Our target is a tetratricopeptide repeat protein from Glycomyces. The site is a largely helical surface with a few adjoining loops, and the binder is a nanobody of 122 residues. Every structure and outcome here is a computer prediction, and none has been measured.

Here is the target: MRYENITDDQIAAFIDSDARPRQIPEETRRLRDAEEMLALKDPLGALQFLAPLLRDHPDHPDVMLVAARAYFKSAQLNRALELTEKMVEANPADFYARLLLGRTLQRMGRAEEARGHLRMVNEIAE

And here is the starting nanobody: EVQLVESGGGLVQPGGSLRLSCAASGFSINVFAMSWVRQAPGKGLEWIGRIDNDGSTFYNPSLESLVTISRDNSKNTLYLQMNSLRAEDTATYYCAREHDSFSNSFPIYMYWGQGTTVTVSS

A model of the two together, with the target as the first chain:
């Protein structure tokens, strides 16, 4: 997320303990570009930015989250399901991943499975 | 979409206490490390502390005795408790979600809130 009163250079300088400006890593820039494509309602464009990340960092939490959203929004529901199941397995208390998993199952016509997951979202939130 | 919204700022007298909140949406706060940072007028960013996904906390040594970071996973909300506030604690306070560095060097704070302003004045 990019609020107008904090710049990329300020973020990089905060991370650099020497207080030198640093270039944001290419992988992080790709992820930002993918998020921007999603905000512009271009999930296929987002997936183009994500392709190298999905190849090289398939288990990175941010990569999985952004890719799952992109697959869901582009109606690639089997791929969205695969990622959201992986996210929930890695952290069973990840209510957002479980919500997206449930919504994915609903769009696939698997309502009984979806109901189980959506009920668990309520239990996690307690 | 990922959003972070800080609240709880305001005017407080020296020696006072204040608790800031950061409401998160679009992700679960127990999946990523979260940090608080601040920026005093005309100054650079200052890291306050972080809470890891397992709940472990780490603080800027200069602030460790004055601040406490906590979270409520059921409300998807991060908190910053500040005590014994001084004029130099006047700043805009931001919460940030850590983005794990692909290089395994340092975290990158790609997602930030709008900030909430704390003014410490008599």

Numbering runs sequentially along each chain, without an antibody scheme. At the start, the binder's CDR1 loop lies against the target near Asp94 and Pro61, while CDR3 reaches across target residues including Glu27, His60 and Asp62. Each design makes substitutions in the parent, meaning the best binder so far, and is compared with it.

We begin with glycine 26 to tryptophan, aspartate 100 to serine and phenylalanine 102 to histidine. The design ranks lower. In the parent's CDR3, Asp100 meets target His60, and Phe102 nestles among target Glu27, Leu53, His57, His60 and Val63. A more polar ring may suit that pocket less, but the design has no reliable pose, and we cannot separate the substitutions.

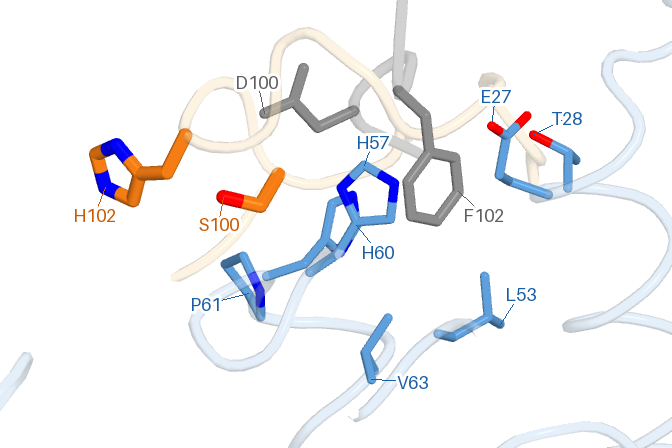
Phenylalanine 102 to histidine and aspartate 100 to serine, overlaid on the parent's pose near target His57 and His60, with old side chains gray, new ones orange and target residues blue. Dashes in these pictures mark polar contacts in a single prediction; the text goes by what most predictions agree on, which may be fewer bonds.

Arginine 97 to histidine, in CDR3, is predicted to be harmful. The arginine forms a salt bridge with target Asp62. Histidine is shorter and mostly neutral, so it probably cannot keep that pairing, although its placement is uncertain.

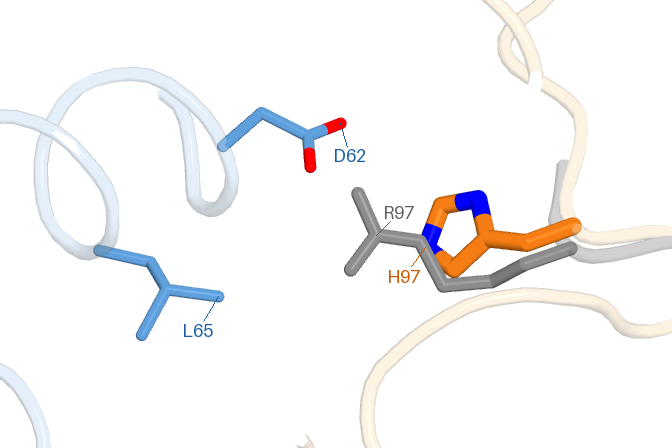
Arginine 97 to histidine on the parent's pose, beside target Asp62 and Leu65.

With histidine 99 to isoleucine, phenylalanine 102 to tyrosine and isoleucine 108 to alanine, predicted affinity decreases. No dependable pose emerges. Isoleucine cannot make His99's hydrogen bonds to target Thr28 and Asp62, tyrosine brings a hydroxyl to the pocket, and alanine has less reach toward target Pro25. Any of these could matter.

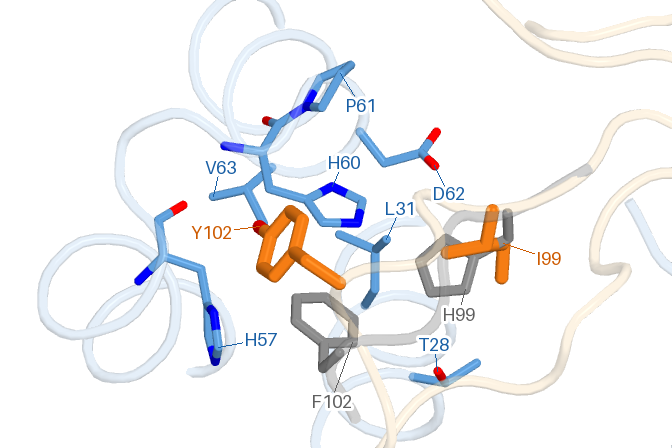
Phenylalanine 102 to tyrosine and histidine 99 to isoleucine on the parent's pose, near target Thr28, His60 and Asp62.

Proline 107 to isoleucine ranks higher. Where the proline only grazes target Ile15, isoleucine packs against it, and binder Phe102 and Phe106 gain contacts with target Thr28 and Pro25, respectively. Fuller hydrophobic packing along CDR3 is a plausible reason, and this design becomes the parent.

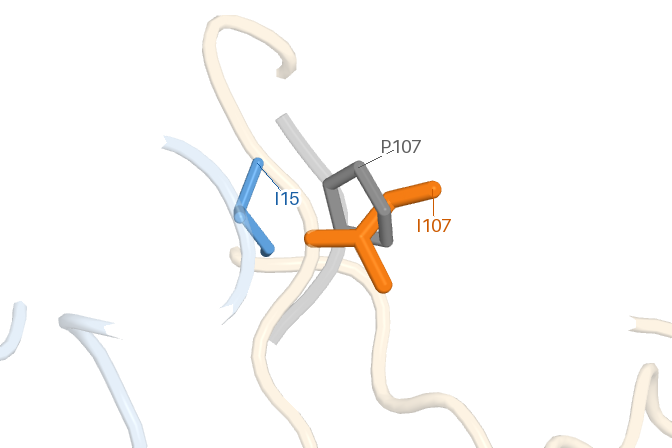
Proline 107 to isoleucine, beside target Ile15.

Next come phenylalanine 58 to asparagine, histidine 99 to leucine and phenylalanine 106 to proline, and predicted affinity increases. Leu99 gives up the histidine's hydrogen bonds but adds target Leu31 to its packing, while the backbone of binder Asp100 gains a hydrogen bond to target Asp62. Position 58, in CDR2, has no lasting contact either way, and Pro106 loses the phenylalanine's contacts with target Ile15 and Pro25. The credit belongs to the set, and all three carry forward.

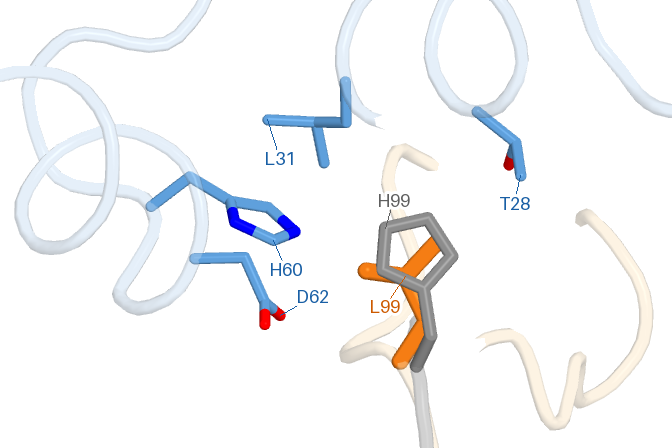
Histidine 99 to leucine, among target Thr28, Leu31 and Asp62.

Together, phenylalanine 32 to leucine, leucine 99 to isoleucine and tyrosine 109 to alanine rank far lower. In CDR1, Leu32 keeps target Pro61 but loses Asp62. Ile99 loses target Thr28 and Leu31, and the newly gained backbone hydrogen bond disappears, though Ala109 still touches target Phe14. Thinner packing around target Asp62 may explain the drop.

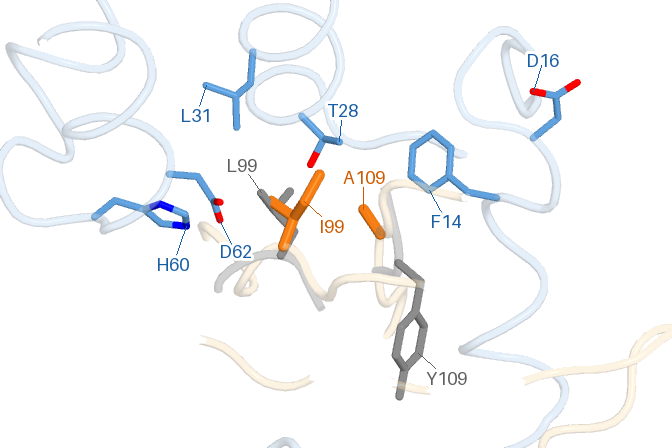
Leucine 99 to isoleucine and tyrosine 109 to alanine, with target Phe14, Thr28, Leu31 and Asp62.

Serine 28 to histidine, in CDR1, is predicted to be very harmful. The serine hydrogen-bonds to target Asp94 and to the backbone of target Phe95 and Tyr96. Histidine retains only packing against Phe95, which suggests that a small hydroxyl fits this spot where a ring cannot.

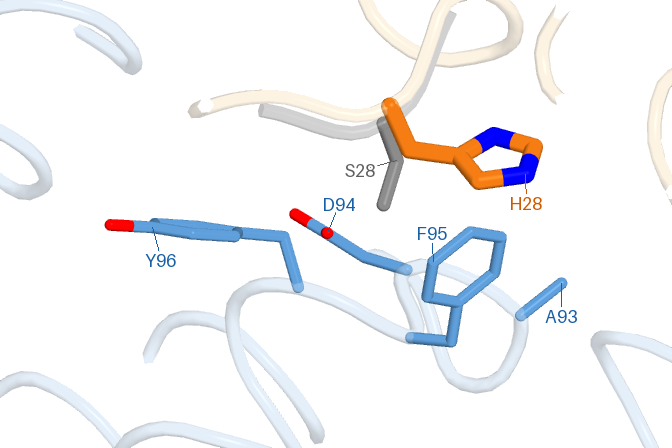
Serine 28 to histidine, against target Asp94, Phe95 and Tyr96.

Tyrosine 109 to leucine, in CDR3, is predicted to be helpful. Both side chains rest against target Phe14, so the contacts do not explain the gain. Leu109 joins the parent.

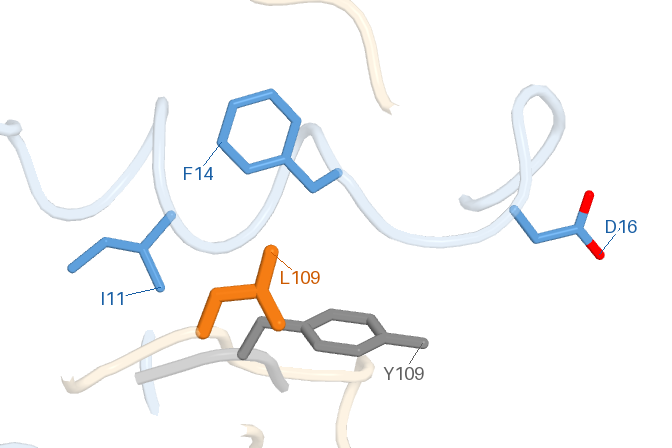
Tyrosine 109 to leucine, near target Ile11 and Phe14.

When we change leucine 99 to arginine, predicted affinity decreases sharply. Arginine hydrogen-bonds to target Thr28 but no longer packs against Leu31 or Asp62. The binder shifts, and its Asp100 loses the backbone bond to target Asp62. A long, charged side chain seems to fit poorly here, even with an acid nearby.

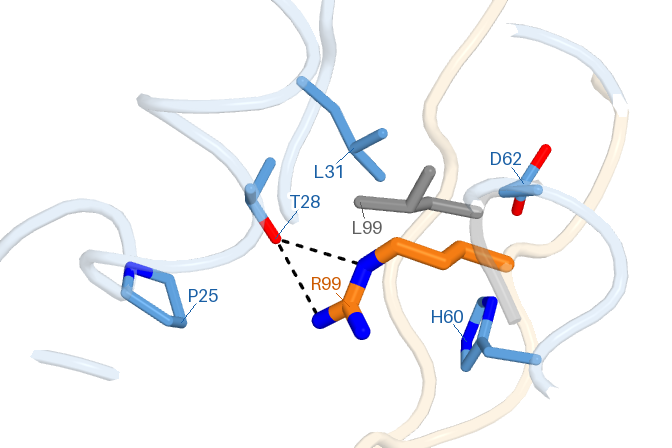
Leucine 99 to arginine, among target Thr28, Leu31 and Asp62.

A design combining leucine 99 to histidine, phenylalanine 102 to tyrosine and leucine 109 to tryptophan ranks much lower. In its altered pose, His99 has no stable partner, and Tyr102 leaves the pocket for target Pro61. Trp109 reaches target Phe14, Ile15 and Arg32, but binder Asp100 loses both backbone hydrogen bonds. The new contacts apparently cannot replace the old ones.

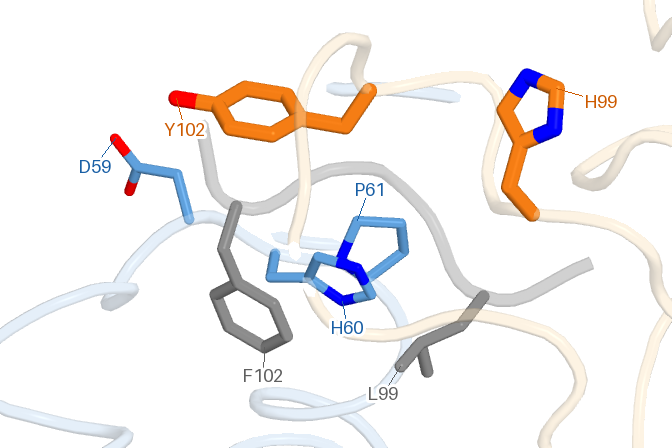
Phenylalanine 102 to tyrosine and leucine 99 to histidine near target His60 and Pro61, with the parent laid onto the new pose.

Pairing leucine 99 to tyrosine with tyrosine 111 to leucine is predicted to be strongly harmful. Tyrosine may crowd the space by target Leu31, and leucine lacks the hydroxyl available to Tyr111, which hydrogen-bonds to target Glu35. Without a trustworthy pose, both explanations remain guesses.

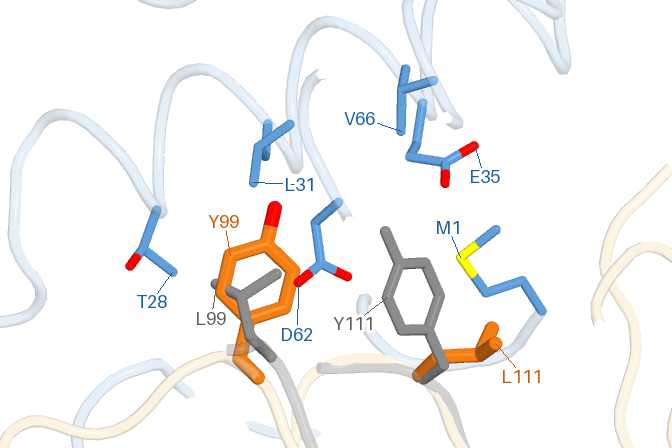
Leucine 99 to tyrosine and tyrosine 111 to leucine on the parent's pose, near target Leu31, Glu35 and Asp62.

Methionine 110 to glutamate ranks lower. This CDR3 methionine lies against target Leu31 and Arg32. Glutamate gains a salt bridge to Arg32 but loses Leu31, and as the pose moves, binder Phe32 and Phe102 lose some packing too. The charge pair seems a poor trade for hydrophobic contact.

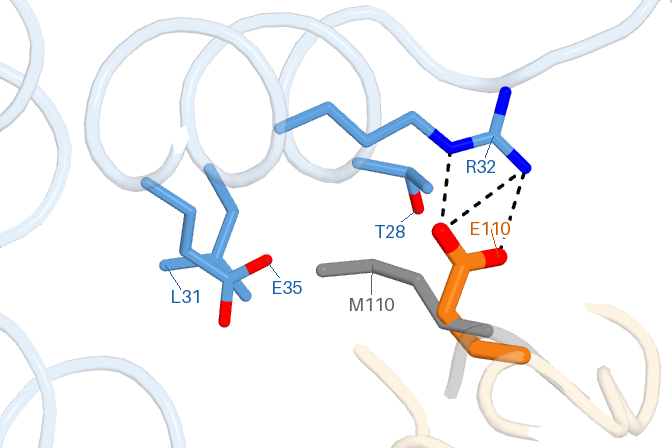
Methionine 110 to glutamate, beside target Leu31 and Arg32.

Now take serine 28 to leucine, glutamate 98 to glycine and phenylalanine 102 to methionine. Predicted affinity decreases greatly, and the binder cannot be placed with confidence. Leucine cannot reproduce the serine's hydrogen bonds around target Asp94, and methionine takes the ring out of the pocket. Glu98 only brushes target Asp62, but glycine might loosen CDR3.

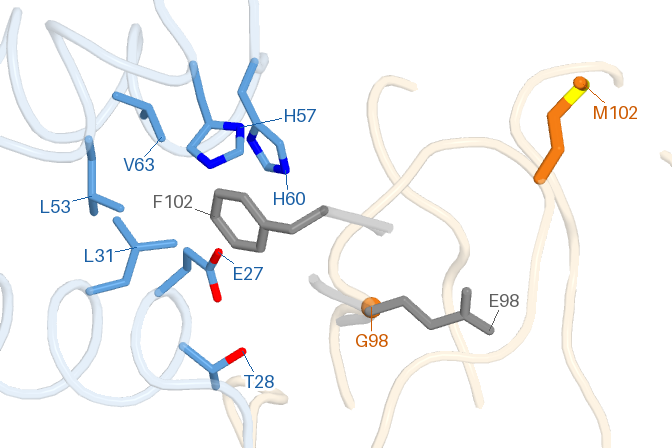
Phenylalanine 102 to methionine and glutamate 98 to glycine on the parent's pose, with target Glu27, His57 and His60.

With serine 101 to glutamine and methionine 110 to phenylalanine, the design ranks higher. Position 101 just skims target His60 before and after. Phe110 keeps target Leu31 and Arg32 and adds Thr28, although binder Leu45 loses target Phe14. The broad ring may cover this helix better, but it is not tested alone. Both substitutions carry forward.

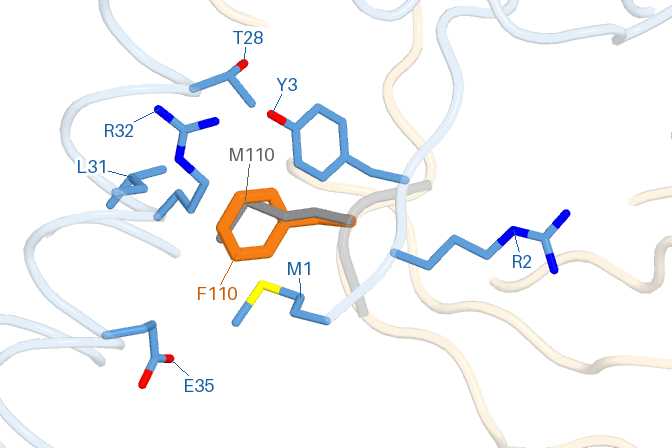
Methionine 110 to phenylalanine, against target Thr28, Leu31 and Arg32.

Leucine 109 to methionine is predicted to be very harmful. In the current parent, Leu109 has no persistent target contact. Methionine finds target Ile24, but the pose changes and binder Phe110 loses target Thr28, Leu31 and Arg32. That neighboring loss probably outweighs the gain.

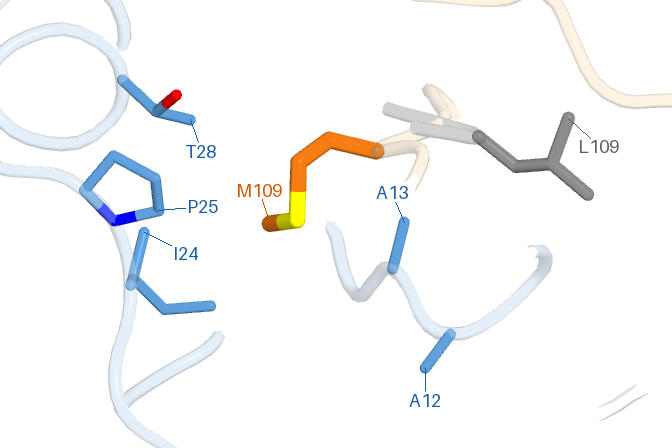
Leucine 109 to methionine near target Ile24 and Pro25, with the parent laid onto the new pose.

Phenylalanine 32 to aspartate, together with phenylalanine 102 to leucine, ranks far lower. The parent's Phe32 covers target Pro61, Asp62 and Leu65, so aspartate would put like charges close together, while Leu102 may underfill its pocket. There is no reliable pose to check either idea.

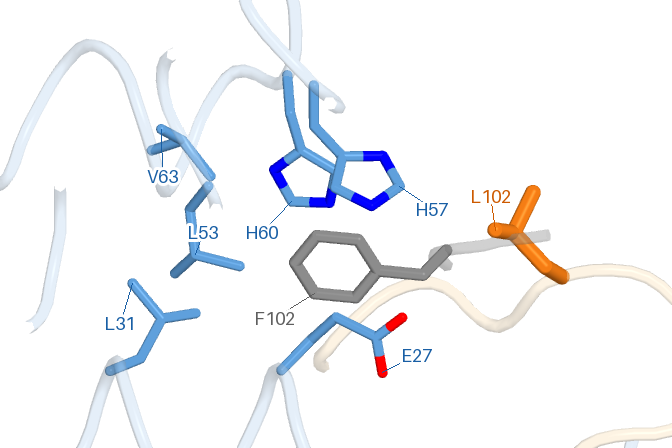
Phenylalanine 102 to leucine on the parent's pose, among target Leu31, His57, His60 and Val63.

For glycine 26 to arginine plus phenylalanine 110 to tyrosine, predicted affinity decreases steeply. In CDR1, Arg26 leans on target Tyr96, which glycine hardly reaches. But the binder moves, Tyr110 keeps only target Thr28, and Phe102 loses target Leu31. The added hydroxyl may be unwelcome, though the arginine could also drive the shift.

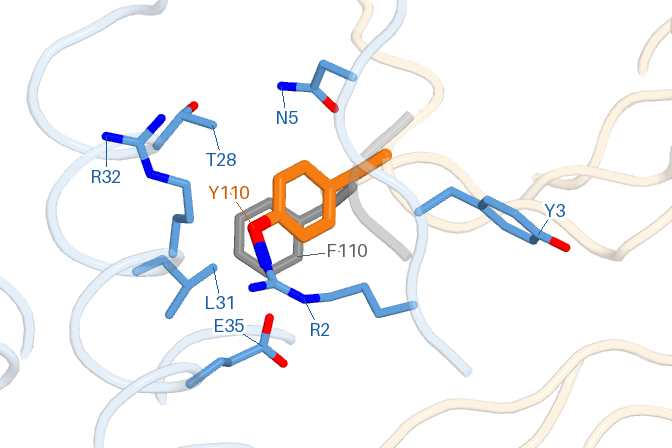
Phenylalanine 110 to tyrosine, near target Thr28, Leu31 and Arg32.

Proline 106 to isoleucine is predicted to be harmless, ranking about level with the parent. The proline touches target Pro25 in this parent, whereas isoleucine has no consistent contact. As the pose adjusts, binder Ile107 gains target Phe14 and binder Trp112 gains target Gln10, perhaps offsetting the loss. The parent keeps its proline.

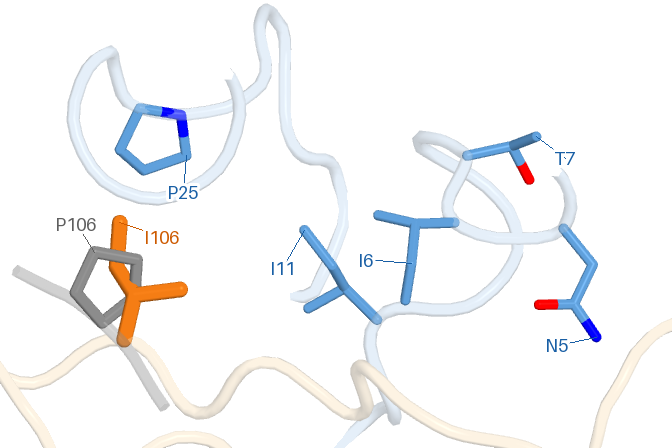
Proline 106 to isoleucine, with target Ile6, Ile11 and Pro25.

That parent is the best design overall. It carries Asn58, Leu99, Gln101, Pro106, Ile107, Leu109 and Phe110, ranks far higher than the start, and has a confidently predicted interface.

Its sequence is: EVQLVESGGGLVQPGGSLRLSCAASGFSINVFAMSWVRQAPGKGLEWIGRIDNDGSTNYNPSLESLVTISRDNSKNTLYLQMNSLRAEDTATYYCARELDQFSNSPIILFYWGQGTTVTVSS

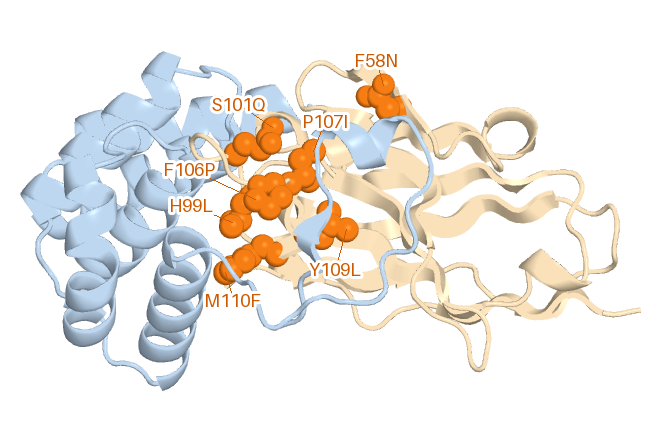
The whole final complex, with the target pale blue, the binder pale orange and side chains that differ from the start as orange spheres.

So what does this target want from a binder? The predictions favor hydrophobic packing around target Leu31, supplied by leucine at binder position 99 and phenylalanines at 102 and 110, though much of that evidence comes from combined substitutions. They also favor isoleucine over proline at 107, and leucine at 109 despite its lack of steady contact. Among polar contacts, they favor a small hydroxyl at 28 for target Asp94 and the adjoining backbone, and arginine at 97 for target Asp62. The best design also keeps its Phe32 packing, its Asp100 backbone bonds and its Tyr111 hydrogen bond.

The predictions argue against charge at 99 or 110, against bulk at 28, and against any new contact that comes at the price of pulling CDR3 off the target helix bearing Thr28, Leu31 and Arg32.